The target is a phage tail assembly protein from Enterobacterales.

Target sequence: MSKEELQTELQAENQNTGVAVDGGVTGDNVVTLIAPITRGDMVINTVTITDAMRHPGALRGLKLFEVMQGDVNSLIKLLPRVTSPMLTEADVYAMDSSDFSALSIQVVNFFAR

Starting minibinder: SKREVRRIIRRIERFLALLKRLAKGDPFLEEQYEAFREEVMKFFKKHRKELEGGLEGDSPKIKRIRARFIFLWGISTKMALYAAKQNQ

Structure prediction before any mutation:
Amino acid sequence: MSKEELQTELQAENQNTGVAVDGGVTGDNVVTLIAPITRGDMVINTVTITDAMRHPGALRGLKLFEVMQGDVNSLIKLLPRVTSPMLTEADVYAMDSSDFSALSIQVVNFFAR
Amino acid sequence: SKREVRRIIRRIERFLALLKRLAKGDPFLEEQYEAFREEVMKFFKKHRKELEGGLEGDSPKIKRIRARFIFLWGISTKMALYAAKQNQ
């Protein structure tokens, strides 16, 4: 199979995965937390998945396919490396499950871009 | 259906082959390829009979296998895309 055929199939399947298109739904990998995180005087209401996701160093010691499937242990280690404001491992472990799911979706979507 | 399942298996295998080629010479990507390849092969071996049967039915077991199968297919495309972007 040619590279062009593989690339075309990859693009088509990526669009067919049910991931929201940029033009209609998401705010550049920003999640508004249902349960804001309080850390000292700081209150975190929104979390952004940063471009650090594109660097292999962010994935050091992690299996990419486990991250993509939402493995909790993998995401607890990954999210502090790739969030702004930075979330600690404790924040990720304790956060509202809906917020965790939303961040996991944004991580997966980052690989589709 | 049996036809659809076989088609998806071939697509997963094609994306694994692409990922392997894109990973060549990059120790990080080679490690990621090997880990994912092992997971896919375990799944195919463990559920060989159900896959040969076309994943038909509504039992909780078949629903879980079908969901995992479709998920692995999606992951194969995303990993290949990631590797392709690293080689630009």

All structures here are computed, and every effect on binding is a judgement of the predicted interface rather than a measurement.

## K78R

K78R, in the binder's third helix, is predicted to be neutral. Lysine lies against target M68, and arginine keeps that contact while adding a hydrogen bond to target N14. Exchanging one long, positive side chain for another apparently changes little overall, and the starting design remains the reference.

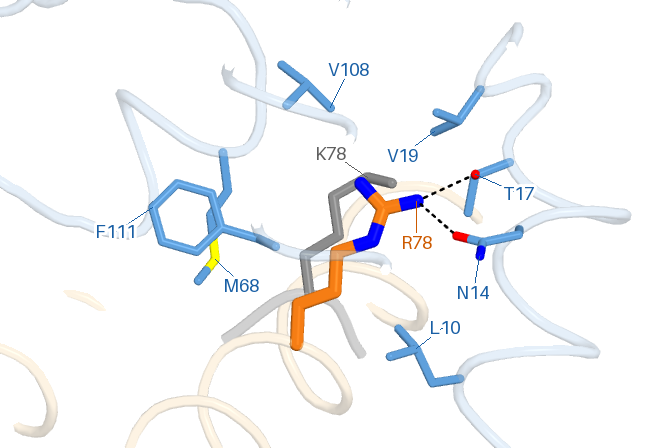
K78R, with the old side chain gray, the new one orange and target residues, including N14 and M68, blue. These views use one predicted model apiece and draw its polar contacts as dashes; the description keeps to bonds found in a majority of the models.

## L81E

With L81E, one turn further along helix 3, the modelled interaction gets weaker. Leucine rests against target L10, whereas the glutamate variant cannot be placed reliably on the target. The likely cost is putting a charge against a hydrophobic neighbour.

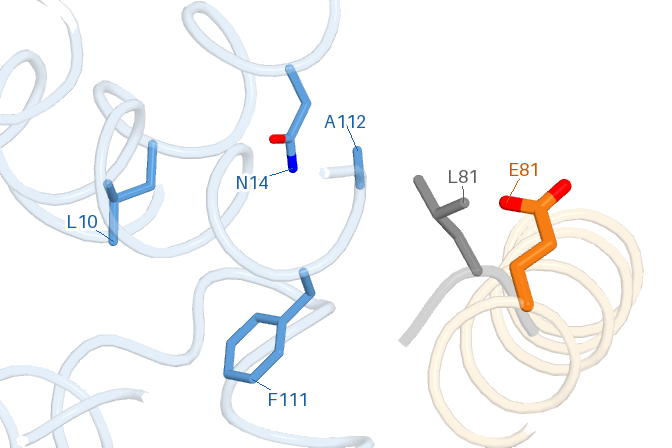
L81E near target L10, N14, F111 and A112.

## F15N

F15N, in helix 1, is predicted to be beneficial. The phenylalanine ring leans on target E13, while asparagine hydrogen-bonds to it, and an amide is plausibly the better partner for a carboxylate. Elsewhere, binder F71 and W73 pick up target V19 and T17, respectively, although binder K85 loses its packing against target R113. This variant becomes the reference.

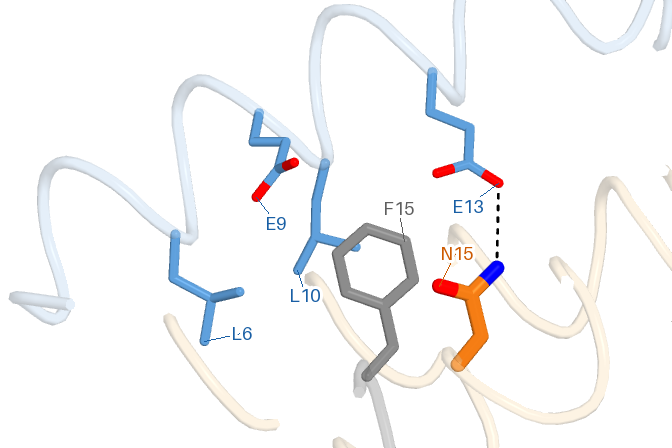
F15N beside target L6, E9, L10 and E13.

## Q32E

In helix 2, Q32E is expected to hurt badly. Glutamine hydrogen-bonds to the backbone of target L62 and L64 and lies against L64. Glutamate has nearly the same shape, yet the variant has no dependable placement. A carboxylate cannot donate hydrogen bonds to backbone carbonyls, which may explain so large an effect from so small a change.

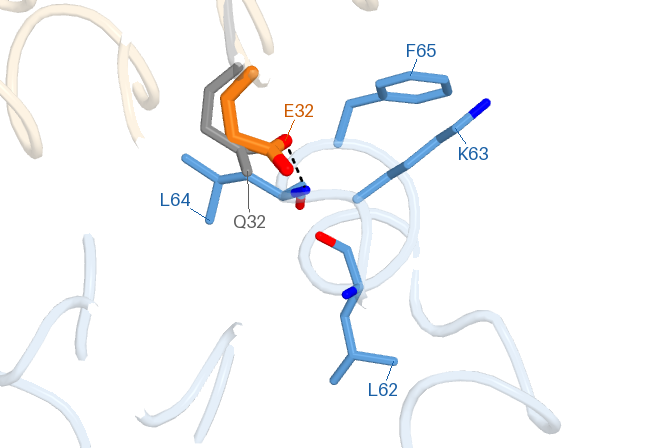
Q32E alongside target L62, K63, L64 and F65.

## R11K

R11K leaves the modelled interaction about the same. The helix 1 arginine forms a salt bridge with target E13, which lysine hardly reaches. However, binder R14 now pairs with that glutamate and binder T77 hydrogen-bonds to it, probably making up the difference. The reference keeps R11.

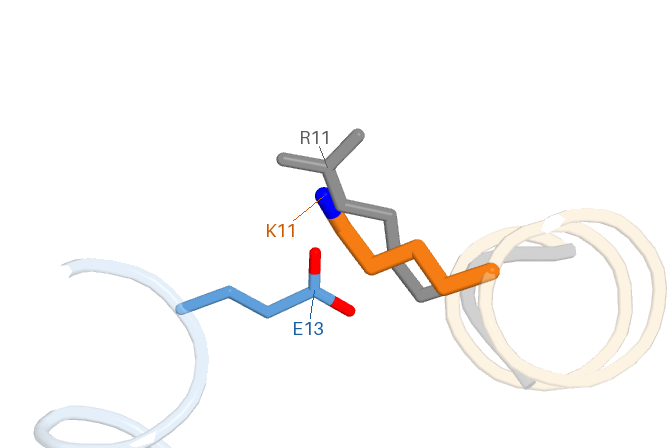
R11K opposite target E13.

## N87Q

Near the binder's C terminus, N87Q is predicted to be neutral. Asparagine and glutamine both only graze target K3, so the extra methylene seems to have little to offer, and it is not carried forward.

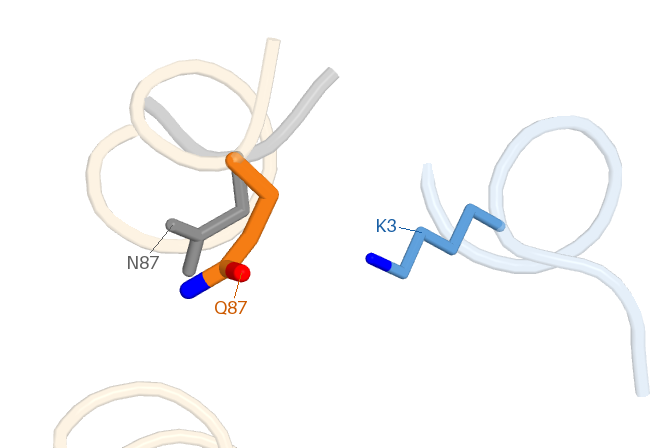
N87Q near target K3.

## K85R

K85R is expected neither to help nor to hurt. Both side chains reach from helix 3 to hydrogen-bond with the backbone of target R113, and arginine adds a bond to target Q11. As at binder position 78, an extra polar contact brings no predicted gain, and the lysine stays.

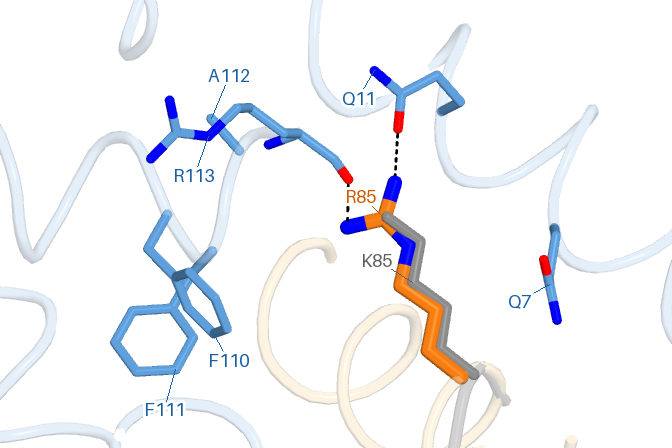
K85R with target Q7, Q11 and R113 among its neighbours.

## F36V

The modelled interaction gets weaker with F36V, in helix 2. Both residues touch target F65, but valine presumably covers that ring less well than another aromatic does. Binder F71 also loses its contact with target V19.

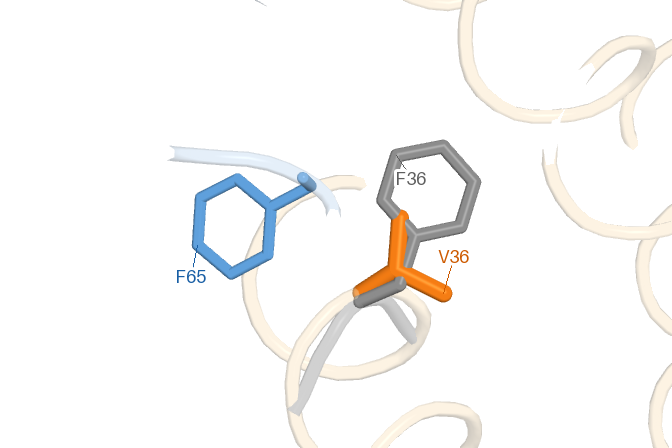
F36V next to target F65.

## T77F

T77F, in helix 3, is predicted to be deleterious. Threonine nestles among target L10, E13 and N14, whereas phenylalanine contacts only N14. The salt bridge from binder R11 to target E13 disappears, as does a hydrogen bond that binder K78 makes to target N14 in the reference. The ring appears too bulky to fit without disturbing its surroundings.

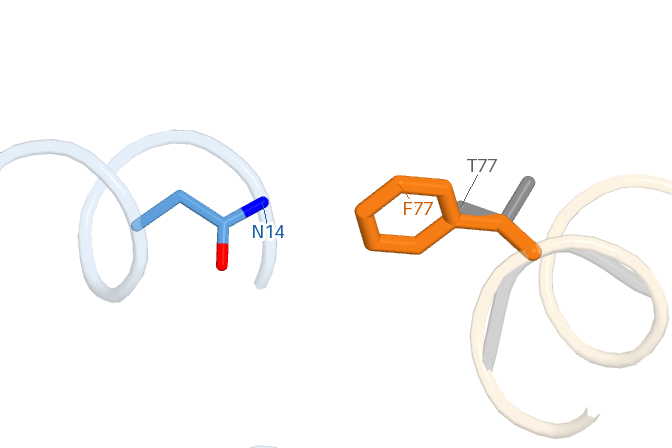
T77F beside target N14, with the old binder superimposed on the new pose.

## Q32F

Q32F makes the modelled interaction far weaker. Phenylalanine has no side-chain group to replace the glutamine's hydrogen bonds to the backbone of target L62 and L64, and no convincing arrangement of the complex emerges. Together with Q32E, this suggests that the site depends on the amide, for which neither similar shape nor hydrophobic bulk substitutes.

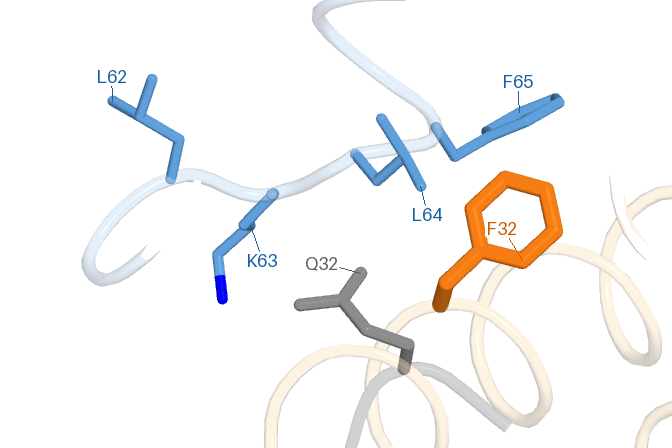
Q32F alongside target L62, K63, L64 and F65.

## L18P

L18P is predicted to be strongly deleterious. Leucine projects from helix 1 onto target L6 and L10, and with proline the binder's position becomes uncertain. Proline both removes that hydrophobic reach and lacks the backbone NH that a helix uses, so lost packing and a distorted helix could each contribute.

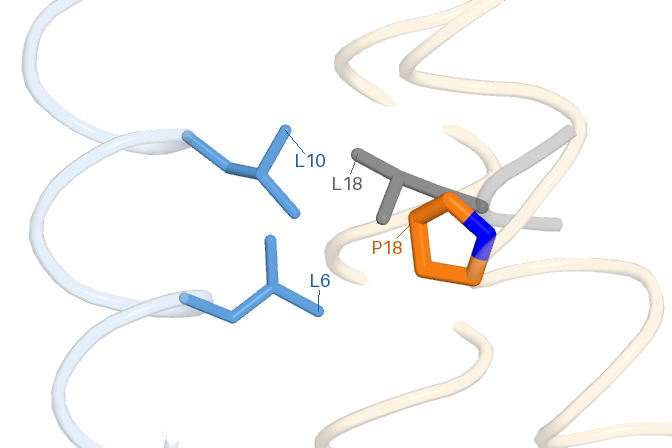
L18P facing target L6 and L10.

## K78L

With K78L, the modelled interaction gets much stronger. In the reference, lysine touches target M68 and N14 and hydrogen-bonds to the latter. Leucine gives up that bond but still contacts both residues, and it adds target F111 and A112. The site thus looks mainly hydrophobic, which would also explain why arginine offers no advantage.

Nearby, binder T77 trades its contact with target L10 for a hydrogen bond to target N14. Binder I70 now meets target T17, and binder L81 meets target A112. F15N/K78L becomes the reference.

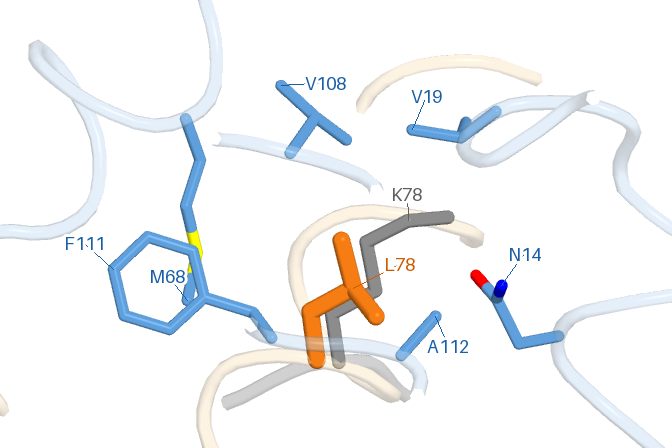
K78L among target N14, V19, M68, V108, F111 and A112.

## T77I

T77I is expected to hurt. Isoleucine keeps the threonine's contacts with target E13 and N14 and adds L10, but it has no hydroxyl to bond with N14. Binder L78 also loses target N14, and binder L81 loses target A112. Both the missing hydroxyl and the added bulk may matter.

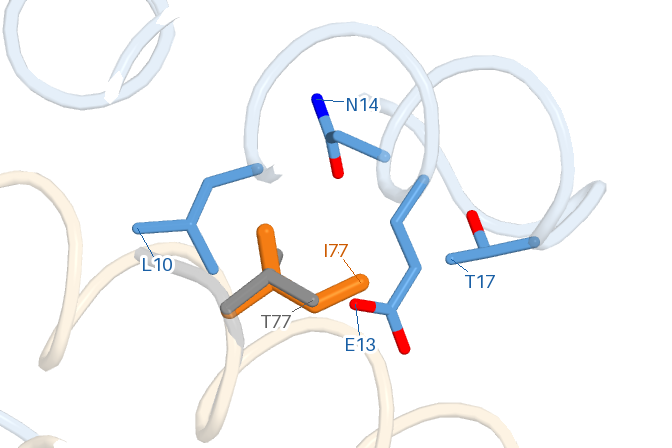
T77I against target L10, E13, N14 and T17.

## K2P

K2P is predicted to be neutral and is not kept. Neither residue makes a consistent contact with the target. Unlike binder L18, this position lies at the very start of helix 1, where proline is generally easy to accommodate.

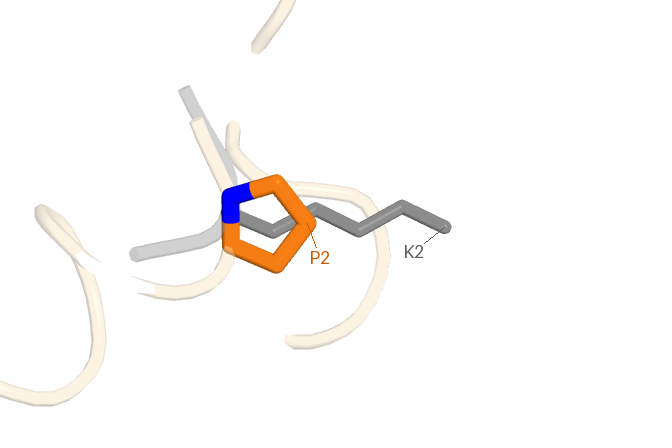
K2P, with no target residue close enough to draw.

## T77F alongside L78

On the reference that now carries L78, T77F makes the modelled interaction far weaker. This time the ring contacts target L10, Q11, E13 and N14, but the hydrogen bond to N14 is gone. Binder I70, L78 and L81 lose target T17, N14 and Q11, respectively. Again, a large residue here seems to make its own contacts at its neighbours' expense.

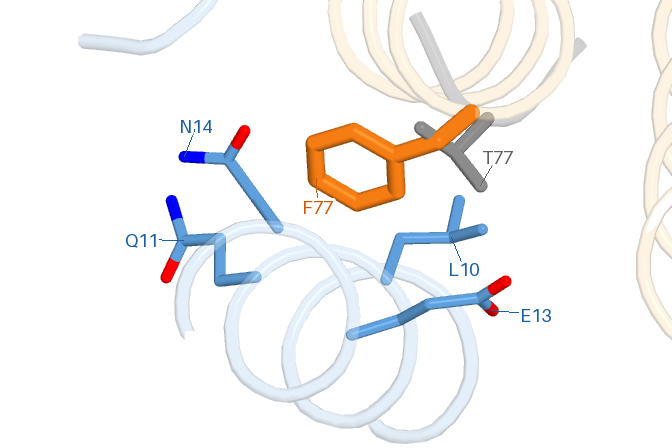
T77F against target L10, Q11, E13 and N14.

## F44M

No appreciable change in binding is expected from F44M. This helix 2 position has no persistent contact with the target as either phenylalanine or methionine, which probably accounts for its tolerance. The reference retains F44.

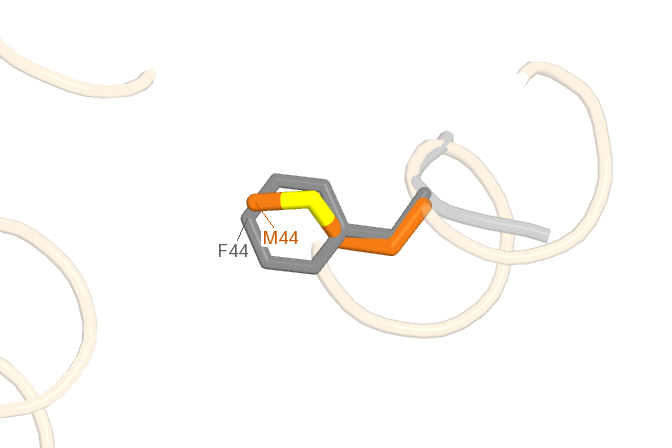
F44M, with no target residue within drawing distance.

## L81Q

L81Q is predicted to be deleterious. Leucine in the reference fits against target Q7, L10, Q11 and A112. Glutamine retains only the packing against L10, although its backbone hydrogen-bonds to target Q7. Since glutamine is uncharged, the earlier result with glutamate probably reflects lost hydrophobic packing as well as any cost of charge.

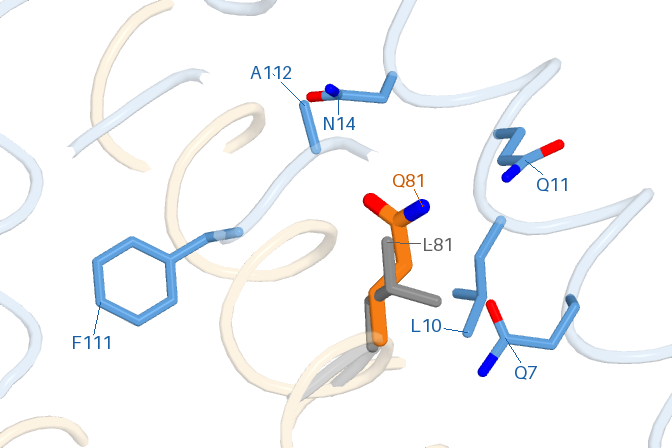
L81Q surrounded by target Q7, L10, Q11, N14, F111 and A112.

## L81H

The modelled interaction also gets weaker with L81H. Histidine keeps target Q7, L10 and Q11, and it both touches target R113 and bonds to its backbone. It loses target A112, however, and binder Q86 comes away from target P56. All three replacements suggest that leucine's nonpolar shape suits this site better than a polar side chain does.

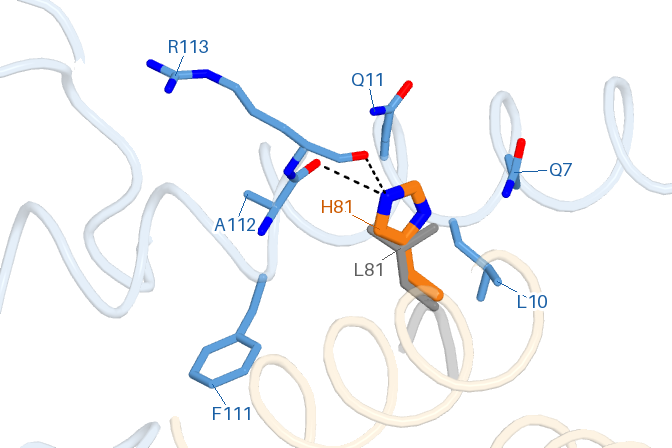
L81H surrounded by target Q7, L10, Q11, F111, A112 and R113.

## F71Q

F71Q, in helix 3, is expected to help. Phenylalanine lies against target V19 and Q69, which glutamine only brushes, while binder I75 gains a contact with target Q69. Removing the ring may let the helix settle differently, but the contacts do not clearly explain the gain. The mutation is carried forward.

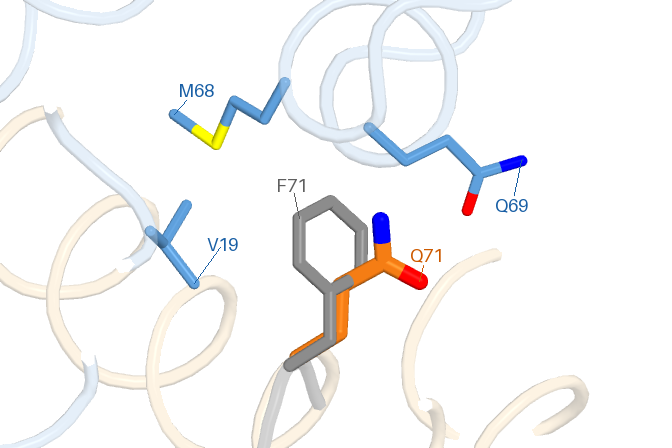
F71Q near target V19, M68 and Q69.

## What this target wants

The best design overall is F15N/K78L/F71Q, whose modelled interaction is much stronger than that of the starting design and whose interface is confidently predicted.

Final sequence: SKREVRRIIRRIERNLALLKRLAKGDPFLEEQYEAFREEVMKFFKKHRKELEGGLEGDSPKIKRIRARFIQLWGISTLMALYAAKQNQ

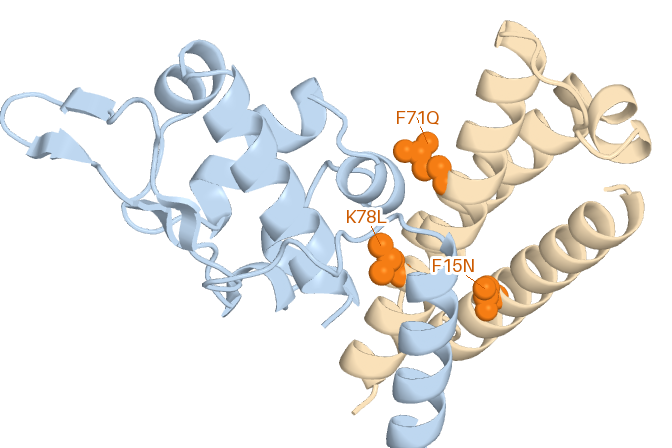
The final complex, with the target pale blue, the binder pale orange and the F15N/K78L/F71Q side chains as orange spheres.

The predictions favor a hydrophobic face on binder helix 3, with leucine at 78 against target M68, F111 and A112, and leucine at 81 against target Q7, L10 and Q11. Binder I75, M79 and Y82 extend this face toward target L64, F65 and M68, though no variant tests them. On the other helices, the predictions favor leucine at 18 against target L6 and L10, and an aromatic ring at 36 against target F65.

The favored polar residues are specific: glutamine at 32 for the backbone of target L62 and L64, asparagine at 15 for target E13, and the small, hydroxyl-bearing threonine at 77 for target N14. Glutamine is also preferred to phenylalanine at 71, for less obvious reasons, while binder positions 11 and 85 accept either lysine or arginine.

The predictions argue against losing the binder's amide at 32, adding hydrophobic bulk at 77, placing charge at 78 or polar groups at 81, shrinking 36 to valine, or putting proline at 18.